An arginine on a strand of the target lies against the long CDR-H3 loop of an antibody Fv, and the two are joined backbone to backbone. The target is a Tox-PL domain-containing protein from Paenibacillus, and the sequence shown may be one domain of it.

Target: MHEKNPETIPDQNCTLCTIAGLHIPALTPYQVFEQTGYMDGPPHDSEAISAMLVTMKMSDGSYERFATLEEAERAMLQFGDNQKFCVGYASDQDVGHMVAAQKAMGGMYYYDFQNSTHAQLPTSTGYKFYVWPIYS

Starting Fv: VH: EVKLEESGAELVRPGASVTLSCAASGYTFTDSLMHWVKQPPVGGLEWIGTLHPRVGVTAYNQNFKGRATLTADKSSSTAYMELRSLTSEDSAVYYCTRRDDDEDSEYLSNALYYWGQGTSVTVSS VL: DIQMTQSPSSLSASLGGKVTITCQSSQDNSFMYGWYQHKPGKGPRLLIHYFDRLEPDIPSRFSGSGSGRDYSFSISNLEPEDTATYYCLQRYRALRTFGAGTKLELK

Co-folded model of the target and the binder:
Amino acid sequence: MHEKNPETIPDQNCTLCTIAGLHIPALTPYQVFEQTGYMDGPPHDSEAISAMLVTMKMSDGSYERFATLEEAERAMLQFGDNQKFCVGYASDQDVGHMVAAQKAMGGMYYYDFQNSTHAQLPTSTGYKFYVWPIYS
Amino acid sequence: EVKLEESGAELVRPGASVTLSCAASGYTFTDSLMHWVKQPPVGGLEWIGTLHPRVGVTAYNQNFKGRATLTADKSSSTAYMELRSLTSEDSAVYYCTRRDDDEDSEYLSNALYYWGQGTSVTVSS
Amino acid sequence: DIQMTQSPSSLSASLGGKVTITCQSSQDNSFMYGWYQHKPGKGPRLLIHYFDRLEPDIPSRFSGSGSGRDYSFSISNLEPEDTATYYCLQRYRALRTFGAGTKLELK
């Protein structure tokens, strides 16, 4: 989870940016903020993210949580090519972040919509990885 | 300890409606999806639908869309399923069910770990 | 229309033997939500979550594997209490679909 200030600066919120970037058609983070109304809690926790995705009609709100990036990738690779996901990650020492993920050409690719760059996810111990498959 | 306590057996006539309840305890009711599953006397398990208790959003099996309504009462931590226009084909055991949600577990999946004891519905004339 | 093709529909096996049950999803982008045991007069019981992760109290003679659309479930060293109907469950978007079930009888 990214700890940014979502109610005043939506394009600095990793969750809003990721949801907006994955939406079809693409939205701005401000449009996602306006449509979700900050659903029942901070957009940084997994249950709030689930509620936002359900409201945006992008997911049924279910997610899997994994103890390692390797296990999260193994699960995502069970999907067909071009499947997209929201992936959140955090640890006790890192408040965390959210990125978009896509399976392509037998591998996983990550994009950080908040920072507009490709992402590398942590492989160190202590992280938890939260994976929401996104409707296509 | 997570418990899903379902309402008692129902004997109803064709064309009637029935409302089944599932009282949840031992977890935060609004933090987990609730599912309903049919077990007919002949044939296999059939998913009926899913309710997100926090926001009230539902999804239904097409075979039940328009006849089933899933609701929840947050204050009593109770999920409900109403089935309308009952026929003999609706005679079955009905379960509420949810995933395991242990924050300390190595893996948190959406497999259906907790099951209510089942409610028997018998539709006869 | 989403289908989960489970095979076989029934089988008989000997004590101490091994059986394998398969499920094939009709859709890409589906996800496996485990294997379930169902006995008459009892509620369903989760054996394997995901497609291959054994629940803590389930014996290691139960196993699962798979990739893509094709998933397998095996029971080795069969015991009398393994007589039951077994189901796979998949998720596609907001929809869940059980396989049709496999009735296992021991001789």
């Amino acid at each position: 989870m990214h700890e940014k200030n979502p109610e005043t600066i939506p394009d600095q919120n990793c969750t809003l940016c990721t949801i907006a970037g994955l939406h079809i058609p693409a939205l701005t983070p401000y449009q996602v903020f306006e449509q979700t109304g900050y659903m029942d809690g901070p957009p940084h926790d997994s249950e709030a993210i689930s509620a936002m995705l359900v409201t945006m009609k992008m997911s049924d709100g279910s997610y899997e949580r994994f103890a390692t990036l390797e296990e999260a990738e193994r699960a995502m690779l069970q999907f067909g090519d071009n499947q997209k996901f929201c992936v959140g990650y955090a640890s006790d020492q890192d408040v965390g972040h959210m990125v978009a993920a896509q399976k392509a050409m037998g591998g996983m690719y990550y994009y950080d919509f908040q920072n507009s760059t490709h992402a590398q996810l942590p492989t160190s111990t202590g992280y938890k990885f939260y994976v929401w498959p996104i409707y296509s | 300890e997570v418990k899903l306590e379902e309402s008692g057996a129902e004997l109803v006539r064709p064309g009637a409606s029935v409302t089944l309840s599932c009282a949840a305890s031992g977890y935060t009711f609004t933090d987990s999806l609730m599912h309903w599953v049919k077990q007919p006397p002949v044939g296999g398990l059939e998913w009926i639908g899913t309710l997100h208790p926090r926001v009230g959003v539902t999804a239904y099996n097409q075979n039940f869309k328009g006849r089933a309504t899933l609701t929840a009462d947050k204050s009593s931590s109770t999920a409900y399923m109403e089935l309308r226009s009952l026929t003999s084909e609706d005679s079955a055991v009905y379960y509420c069910t949810r995933r395991d949600d242990d924050e300390d577990s190595e893996y948190l999946s959406n497999a259906l770990y907790y099951w209510g004891q089942g409610t028997s519905v018998t539709v006869s004339s | 229309d989403i289908q989960m093709t489970q095979s076989p529909s029934s089988l008989s096996a000997s004590l101490g033997g091994k059986v394998t049950i398969t499920c094939q999803s009709s859709q890409d982008n589906s996800f496996m939500y485990g294997w379930y045991q169902h006995k008459p007069g009892k509620g369903p019981r989760l054996l394997i979550h995901y497609f291959d992760r054994l629940e803590p109290d389930i014996p290691s003679r139960f196993s699962g594997s798979g990739s893509g659309r094709d998933y397998s479930f095996s029971i080795s060293n069969l015991e009398p209490e393994d007589t039951a109907t077994y189901y796979c469950l998949q998720r596609y978007r907001a929809l869940r679909t059980f396989g049709a079930g496999t009735k296992l009888e021991l001789k």

All structures and binding effects here are computed, and only experiments could confirm them. Numbering is sequential along each chain. Binder residues are marked VH or VL, and the residues they touch belong to the target. Each round is compared with the parent, the best design so far.

Round 1 makes two replacements in CDR-L3, VL A94->S/R96->N. VL A94 only grazes target D60 and Y135, while VL R96 forms a salt bridge with D60. How does the Fv fare with two small, neutral polar residues here?

Result: It scores far below the parent, and no reliable pose emerges. Losing the charge partner of D60 is the likeliest cause, although the two replacements are not tested separately.

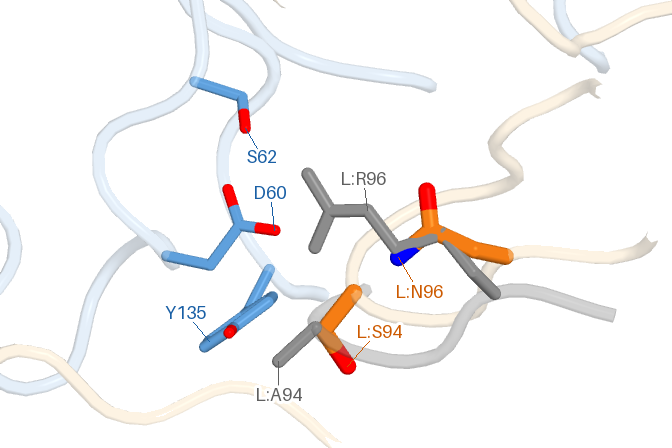
VL A94->S/R96->N near target D60, S62 and Y135, with old side chains gray, new ones orange and target residues blue. Throughout, dashed lines are the polar contacts of just the one model drawn; the text counts only contacts that most of the models share.

Round 2 tries VL F31->Y in CDR-L1, where the phenylalanine packs against target E64, A75 and F79. What does one added hydroxyl do?

Result: The design scores above the parent and takes its place. The tyrosine keeps those contacts, adds packing on Q78 and hydrogen-bonds to E64. Elsewhere, VH N110 loses a hydrogen bond to E64 and VL G68 loses one to Q78. Tyrosine probably suits this mixed surface because its ring covers the nonpolar residues while its hydroxyl satisfies the carboxylate.

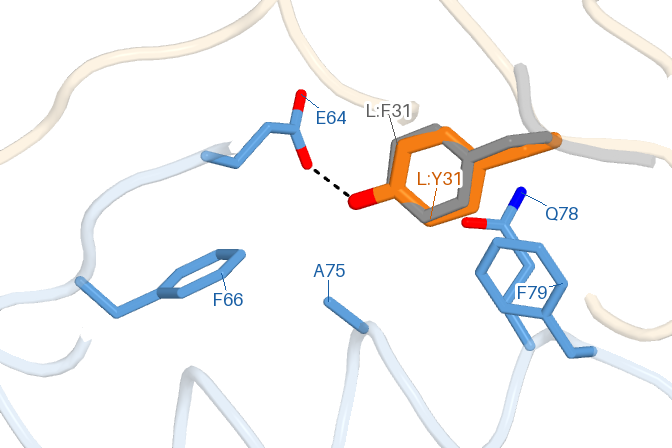
VL F31->Y with target E64, F66, A75, Q78 and F79.

In round 3 the replacement is VL R93->L. This CDR-L3 arginine rests on target Y135. Can a purely hydrophobic side chain do the same job?

Result: Leucine scores below the parent. It still packs on Y135, so the contacts alone do not explain the drop. The position may prefer a side chain with a polar end.

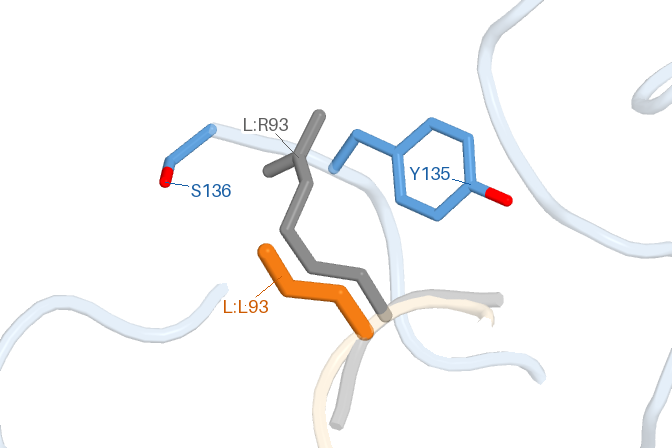
VL R93->L beside target Y135 and S136.

Round 4 turns to CDR-L2 with VL F51->T. The phenylalanine packs against target Q78. Which suits that glutamine, a ring or a hydroxyl?

Result: The variant scores below the parent, so the ring stays. Threonine does hydrogen-bond to Q78, but the framework residue VL Y71 loses its own bond to it. Exchanging one hydrogen bond for another apparently does not pay for the lost aromatic packing.

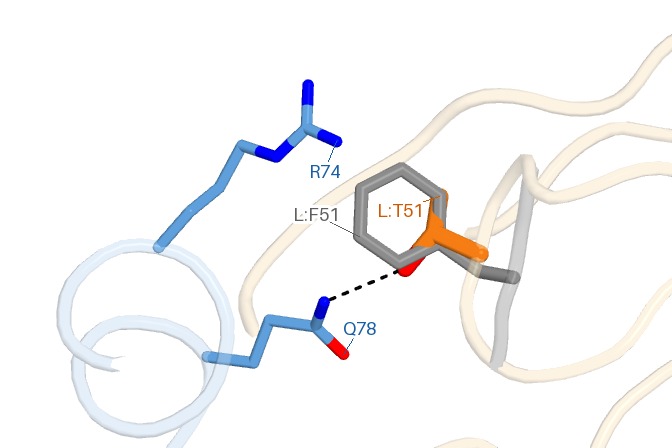
VL F51->T near target R74 and Q78.

Round 5 brings VH R54->Y in CDR-H2. In the parent, this arginine lies against target A51. What happens when an aromatic ring stands in for it?

Result: The two designs score about level, and the parent is kept. The tyrosine packs on M1 instead, and VH R99 loses a salt bridge with E47. The gain and the losses may simply cancel.

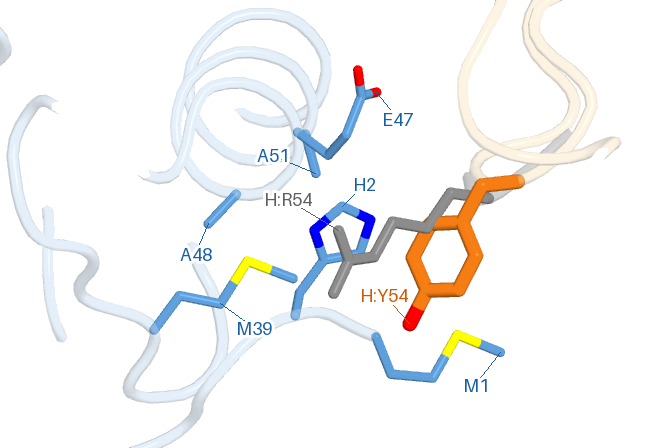
VH R54->Y with target M1, E47, A48 and A51.

Round 6 tests VL Y33->R in CDR-L1. The tyrosine now has only marginal contact with target S62 and E64. Is there a place for a positive charge near that glutamate?

Result: This design falls far below the parent, with no dependable model of the complex. The tyrosine's faint contacts cannot account for that. It may support the surrounding loops in a way that a flexible, charged arginine cannot.

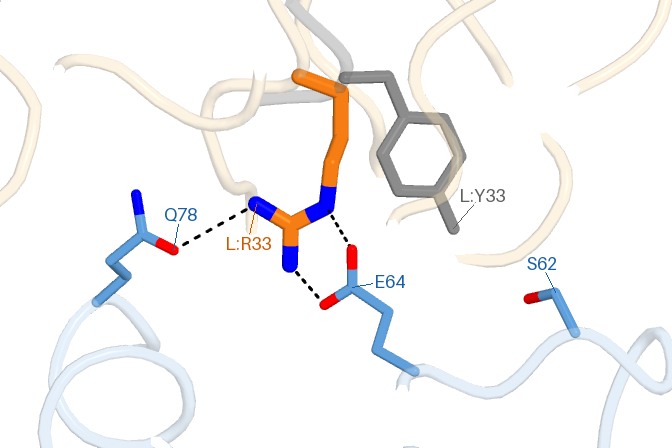
VL Y33->R near target S62, E64 and Q78.

For round 7, consider VH D31->Y in CDR-H1. The aspartate sits against target E47, bringing two negative charges close together. What follows if one becomes a neutral ring?

Result: Tyrosine scores above the parent and is carried forward. It keeps the packing on E47 without the like charge, and relief of that repulsion is the probable benefit. VH N110 gains packing on E64 and the backbone of VL M32 bonds to Q78, though the salt bridge from VH R99 to E47 is lost.

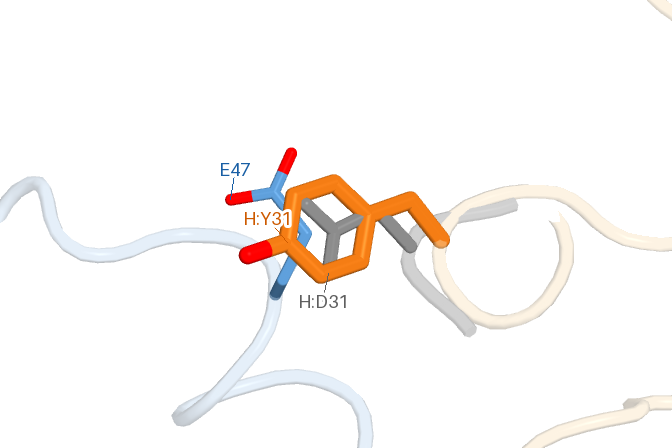
VH D31->Y against target E47.

Round 8 combines VH R54->L/VL D52->W. The arginine now hydrogen-bonds to the backbone of target E47 and packs on A51, while the CDR-L2 aspartate forms a salt bridge with R74. Can hydrophobic residues take over from both?

Result: Together they score far below the parent. Leucine hardly reaches A51, and tryptophan lies on R74 with no charge to offer it. VL H49 and VL Y50 pick up hydrogen bonds to E64, but VL Y31 loses its hold on that residue and VL N29 loses its bond to G80. The light chain seems to settle differently, and neither replacement can be blamed alone.

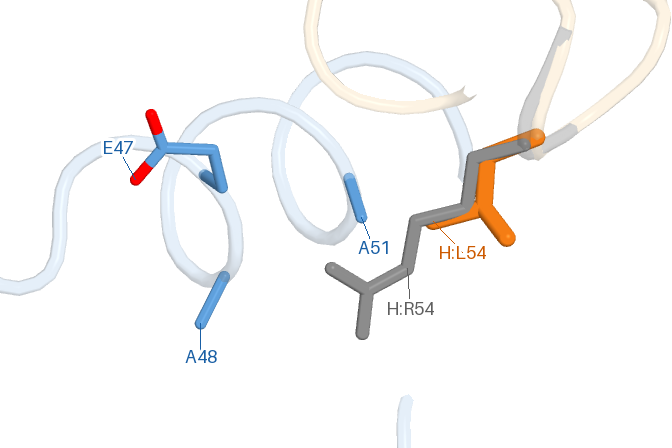
VH R54->L near target E47, A48 and A51.

Round 9 enters CDR-H3 with VH S109->L. The serine just brushes target E64. What does a larger side chain make of this spot?

Result: Far below the parent is where it scores. Leucine packs on E64 and F66, yet VL Y71 loses both its hydrogen bond and its packing with Q78. The added bulk may displace the light chain, or put a greasy group beside a carboxylate that needs polar company.

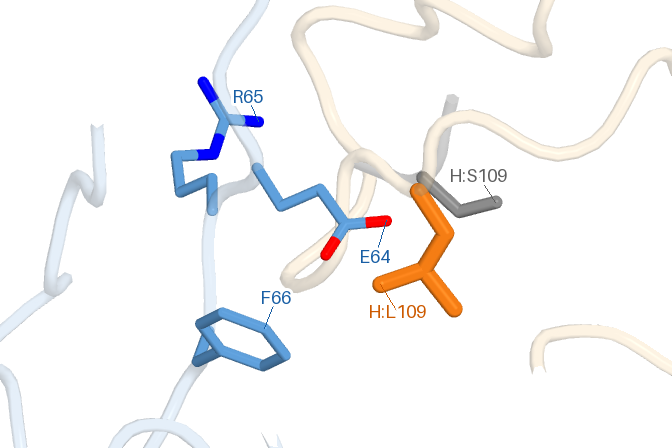
VH S109->L with target E64, R65 and F66.

Round 10 pairs VL D28->L/D52->Y. VL D28, in CDR-L1, shares a backbone-to-backbone hydrogen bond with target G80, and VL D52 has its salt bridge to R74. How much do these two aspartates matter?

Result: The pair scores below the parent. Leucine makes only glancing contact with Q78, F79 and G80, tyrosine merely packs on R74, and VL Y71 loses its hydrogen bond to Q78. As in round 8, an aromatic at VL 52 accompanies a drop. That suggests the salt bridge matters, though a second replacement clouds both cases.

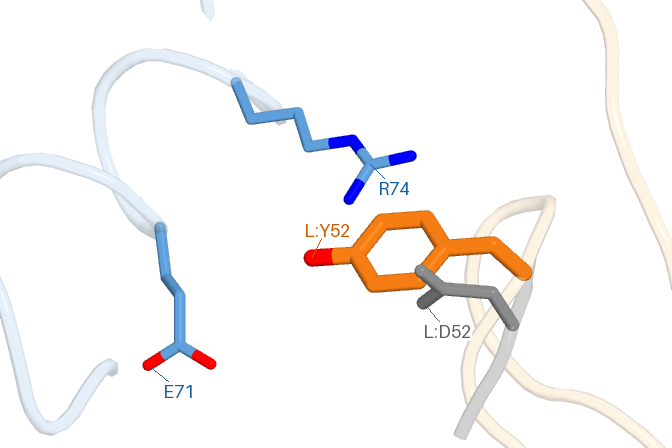
VL D52->Y near target E71 and R74.

Round 11 tries VH Y107->L in CDR-H3, where the tyrosine lies against target A67 and E71. Does this position need its ring?

Result: With leucine, the design scores far below the parent. The new side chain touches F66 in place of A67 and E71, and VH R54 loses its bond to the E47 backbone. The longer, flatter tyrosine probably spans the gap to the helix carrying E71, which leucine cannot reach.

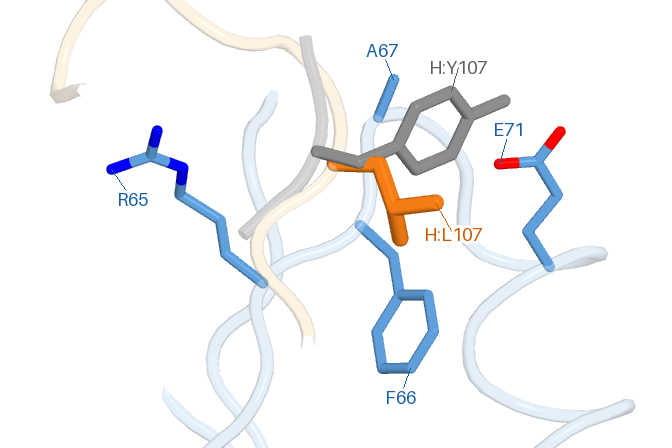
VH Y107->L with target R65, F66, A67 and E71.

Round 12 changes both chains, VH S32->G/VL R93->N. The CDR-H1 serine has no lasting contact with the target, and the arginine packs on Y135. What comes of shortening both?

Result: This design scores above the parent and succeeds it. The glycine backbone hydrogen-bonds to E47, while the asparagine stays on Y135 and bonds to the backbone of S136. VH R99 regains its salt bridge with E47 but gives up its hydrogen bonds to Y63. VL A94 gains packing on Y135, and VH R54 loses its bond to the E47 backbone. Glycine may let the loop approach E47, and asparagine has the polar end that leucine lacked, but the credit cannot be divided.

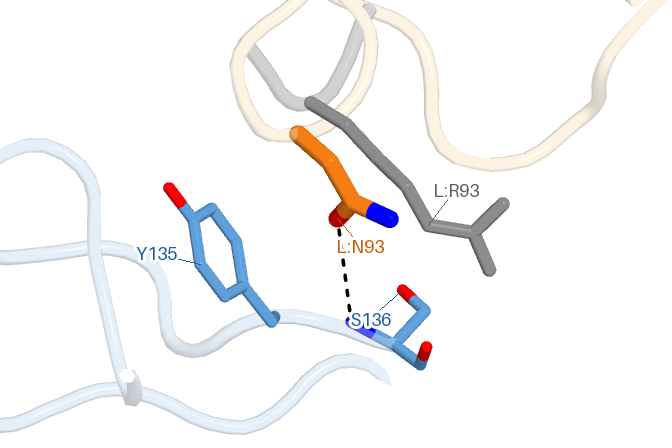
VL R93->N beside target Y135 and S136.

Round 13 examines VH H52->Y in CDR-H2. The histidine packs on target V54. What difference does a longer aromatic make?

Result: Tyrosine scores about even with the parent, which stays. It keeps V54, adds S50 and hydrogen-bonds to both the side chain and backbone of E47, while VH R54 loses a hydrogen bond to Y38. E47 already has partners, so further ones may add little.

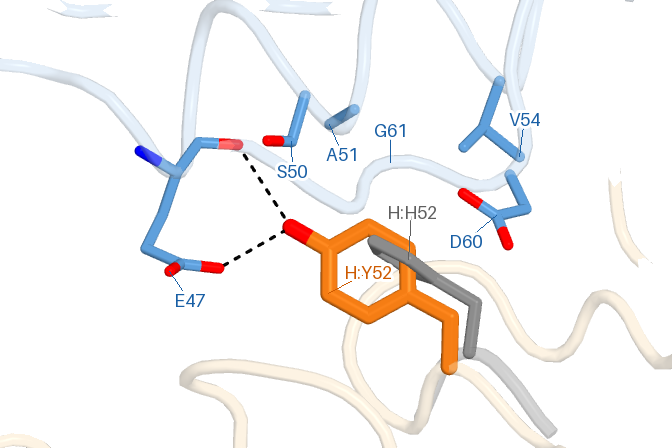
VH H52->Y with target E47, S50, A51 and V54.

Round 14 makes the single replacement VL D28->H. The aspartate meets target G80 through a hydrogen bond between backbones. Does the side chain count?

Result: There is little to choose between the two, and the parent remains. Histidine makes the same backbone bond, which suggests that the negative charge is dispensable here.

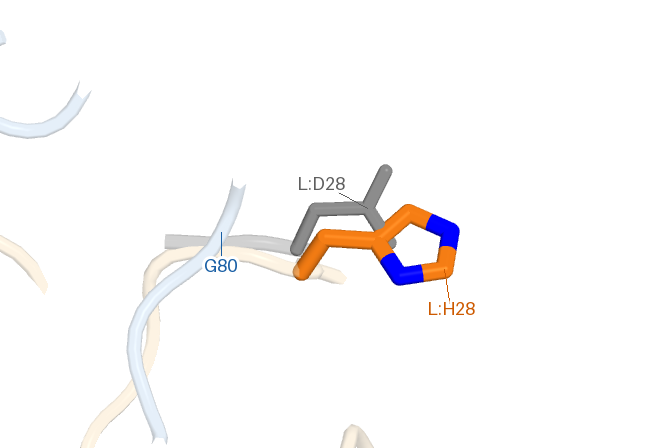
VL D28->H next to target G80.

Round 15 exchanges an acid and an amide, VL D28->N/N93->D. VL D28 bonds to the target G80 backbone, and VL N93 packs on Y135 and bonds to the S136 backbone. Does it matter which carries the charge?

Result: The variant scores level with the parent and is not adopted. All those contacts persist, so both positions seem to accept either small polar residue.

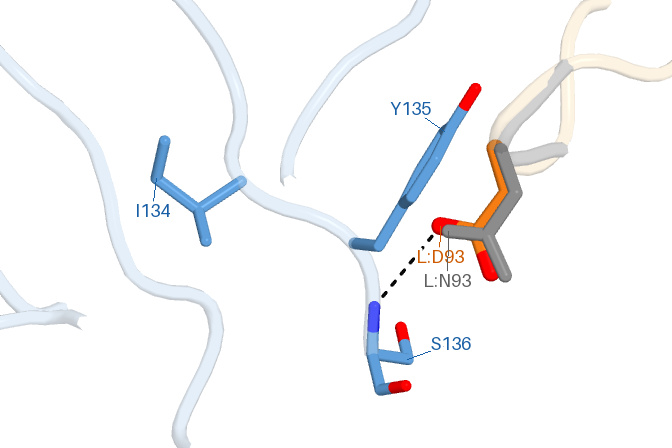
VL N93->D near target I134, Y135 and S136.

The best design is the one from round 12, carrying VH D31->Y/S32->G and VL F31->Y/R93->N. It scores far above the starting Fv, and its interface is predicted with confidence.

Final Fv: VH: EVKLEESGAELVRPGASVTLSCAASGYTFTYGLMHWVKQPPVGGLEWIGTLHPRVGVTAYNQNFKGRATLTADKSSSTAYMELRSLTSEDSAVYYCTRRDDDEDSEYLSNALYYWGQGTSVTVSS VL: DIQMTQSPSSLSASLGGKVTITCQSSQDNSYMYGWYQHKPGKGPRLLIHYFDRLEPDIPSRFSGSGSGRDYSFSISNLEPEDTATYYCLQRYNALRTFGAGTKLELK

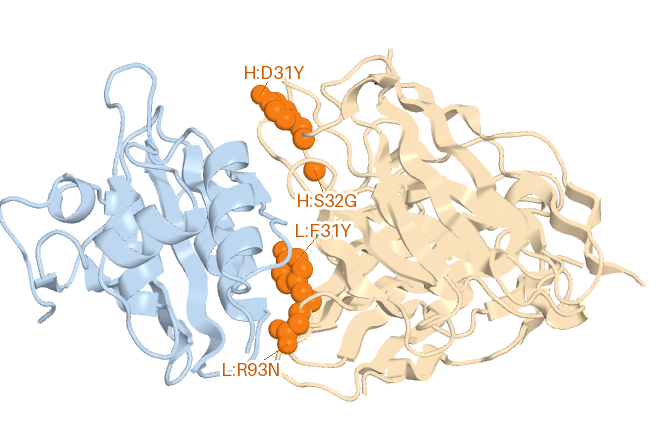
The final complex, with the target pale blue, the binder pale orange and side chains that differ from the start as orange spheres.

What, then, does this target want? The predictions favor a CDR-H3 that pairs with the backbone of target R65, with tyrosine at VH 107 reaching F66 and E71 and a small residue at VH 109. On the light chain they favor tyrosine at VL 31 for E64 and its nonpolar neighbours, phenylalanine at VL 51 against Q78, and the tyrosine kept at VL 33. The favored designs also keep their charge pairs, VL R96 with D60 and VL D52 with R74, though neither is tested alone.

Around target E47, the models prefer a neutral ring at VH 31, and the best design adds the backbone of VH G32 and the charge of VH R99. VL 93 appears to want a polar residue beside Y135 and S136, while VL 28 tolerates several polar side chains that preserve its backbone bond to G80. The predictions argue against an acid beside E47, leucine in place of the rings and polar residues tested here, and added bulk at VH 109, even when it brings new contacts.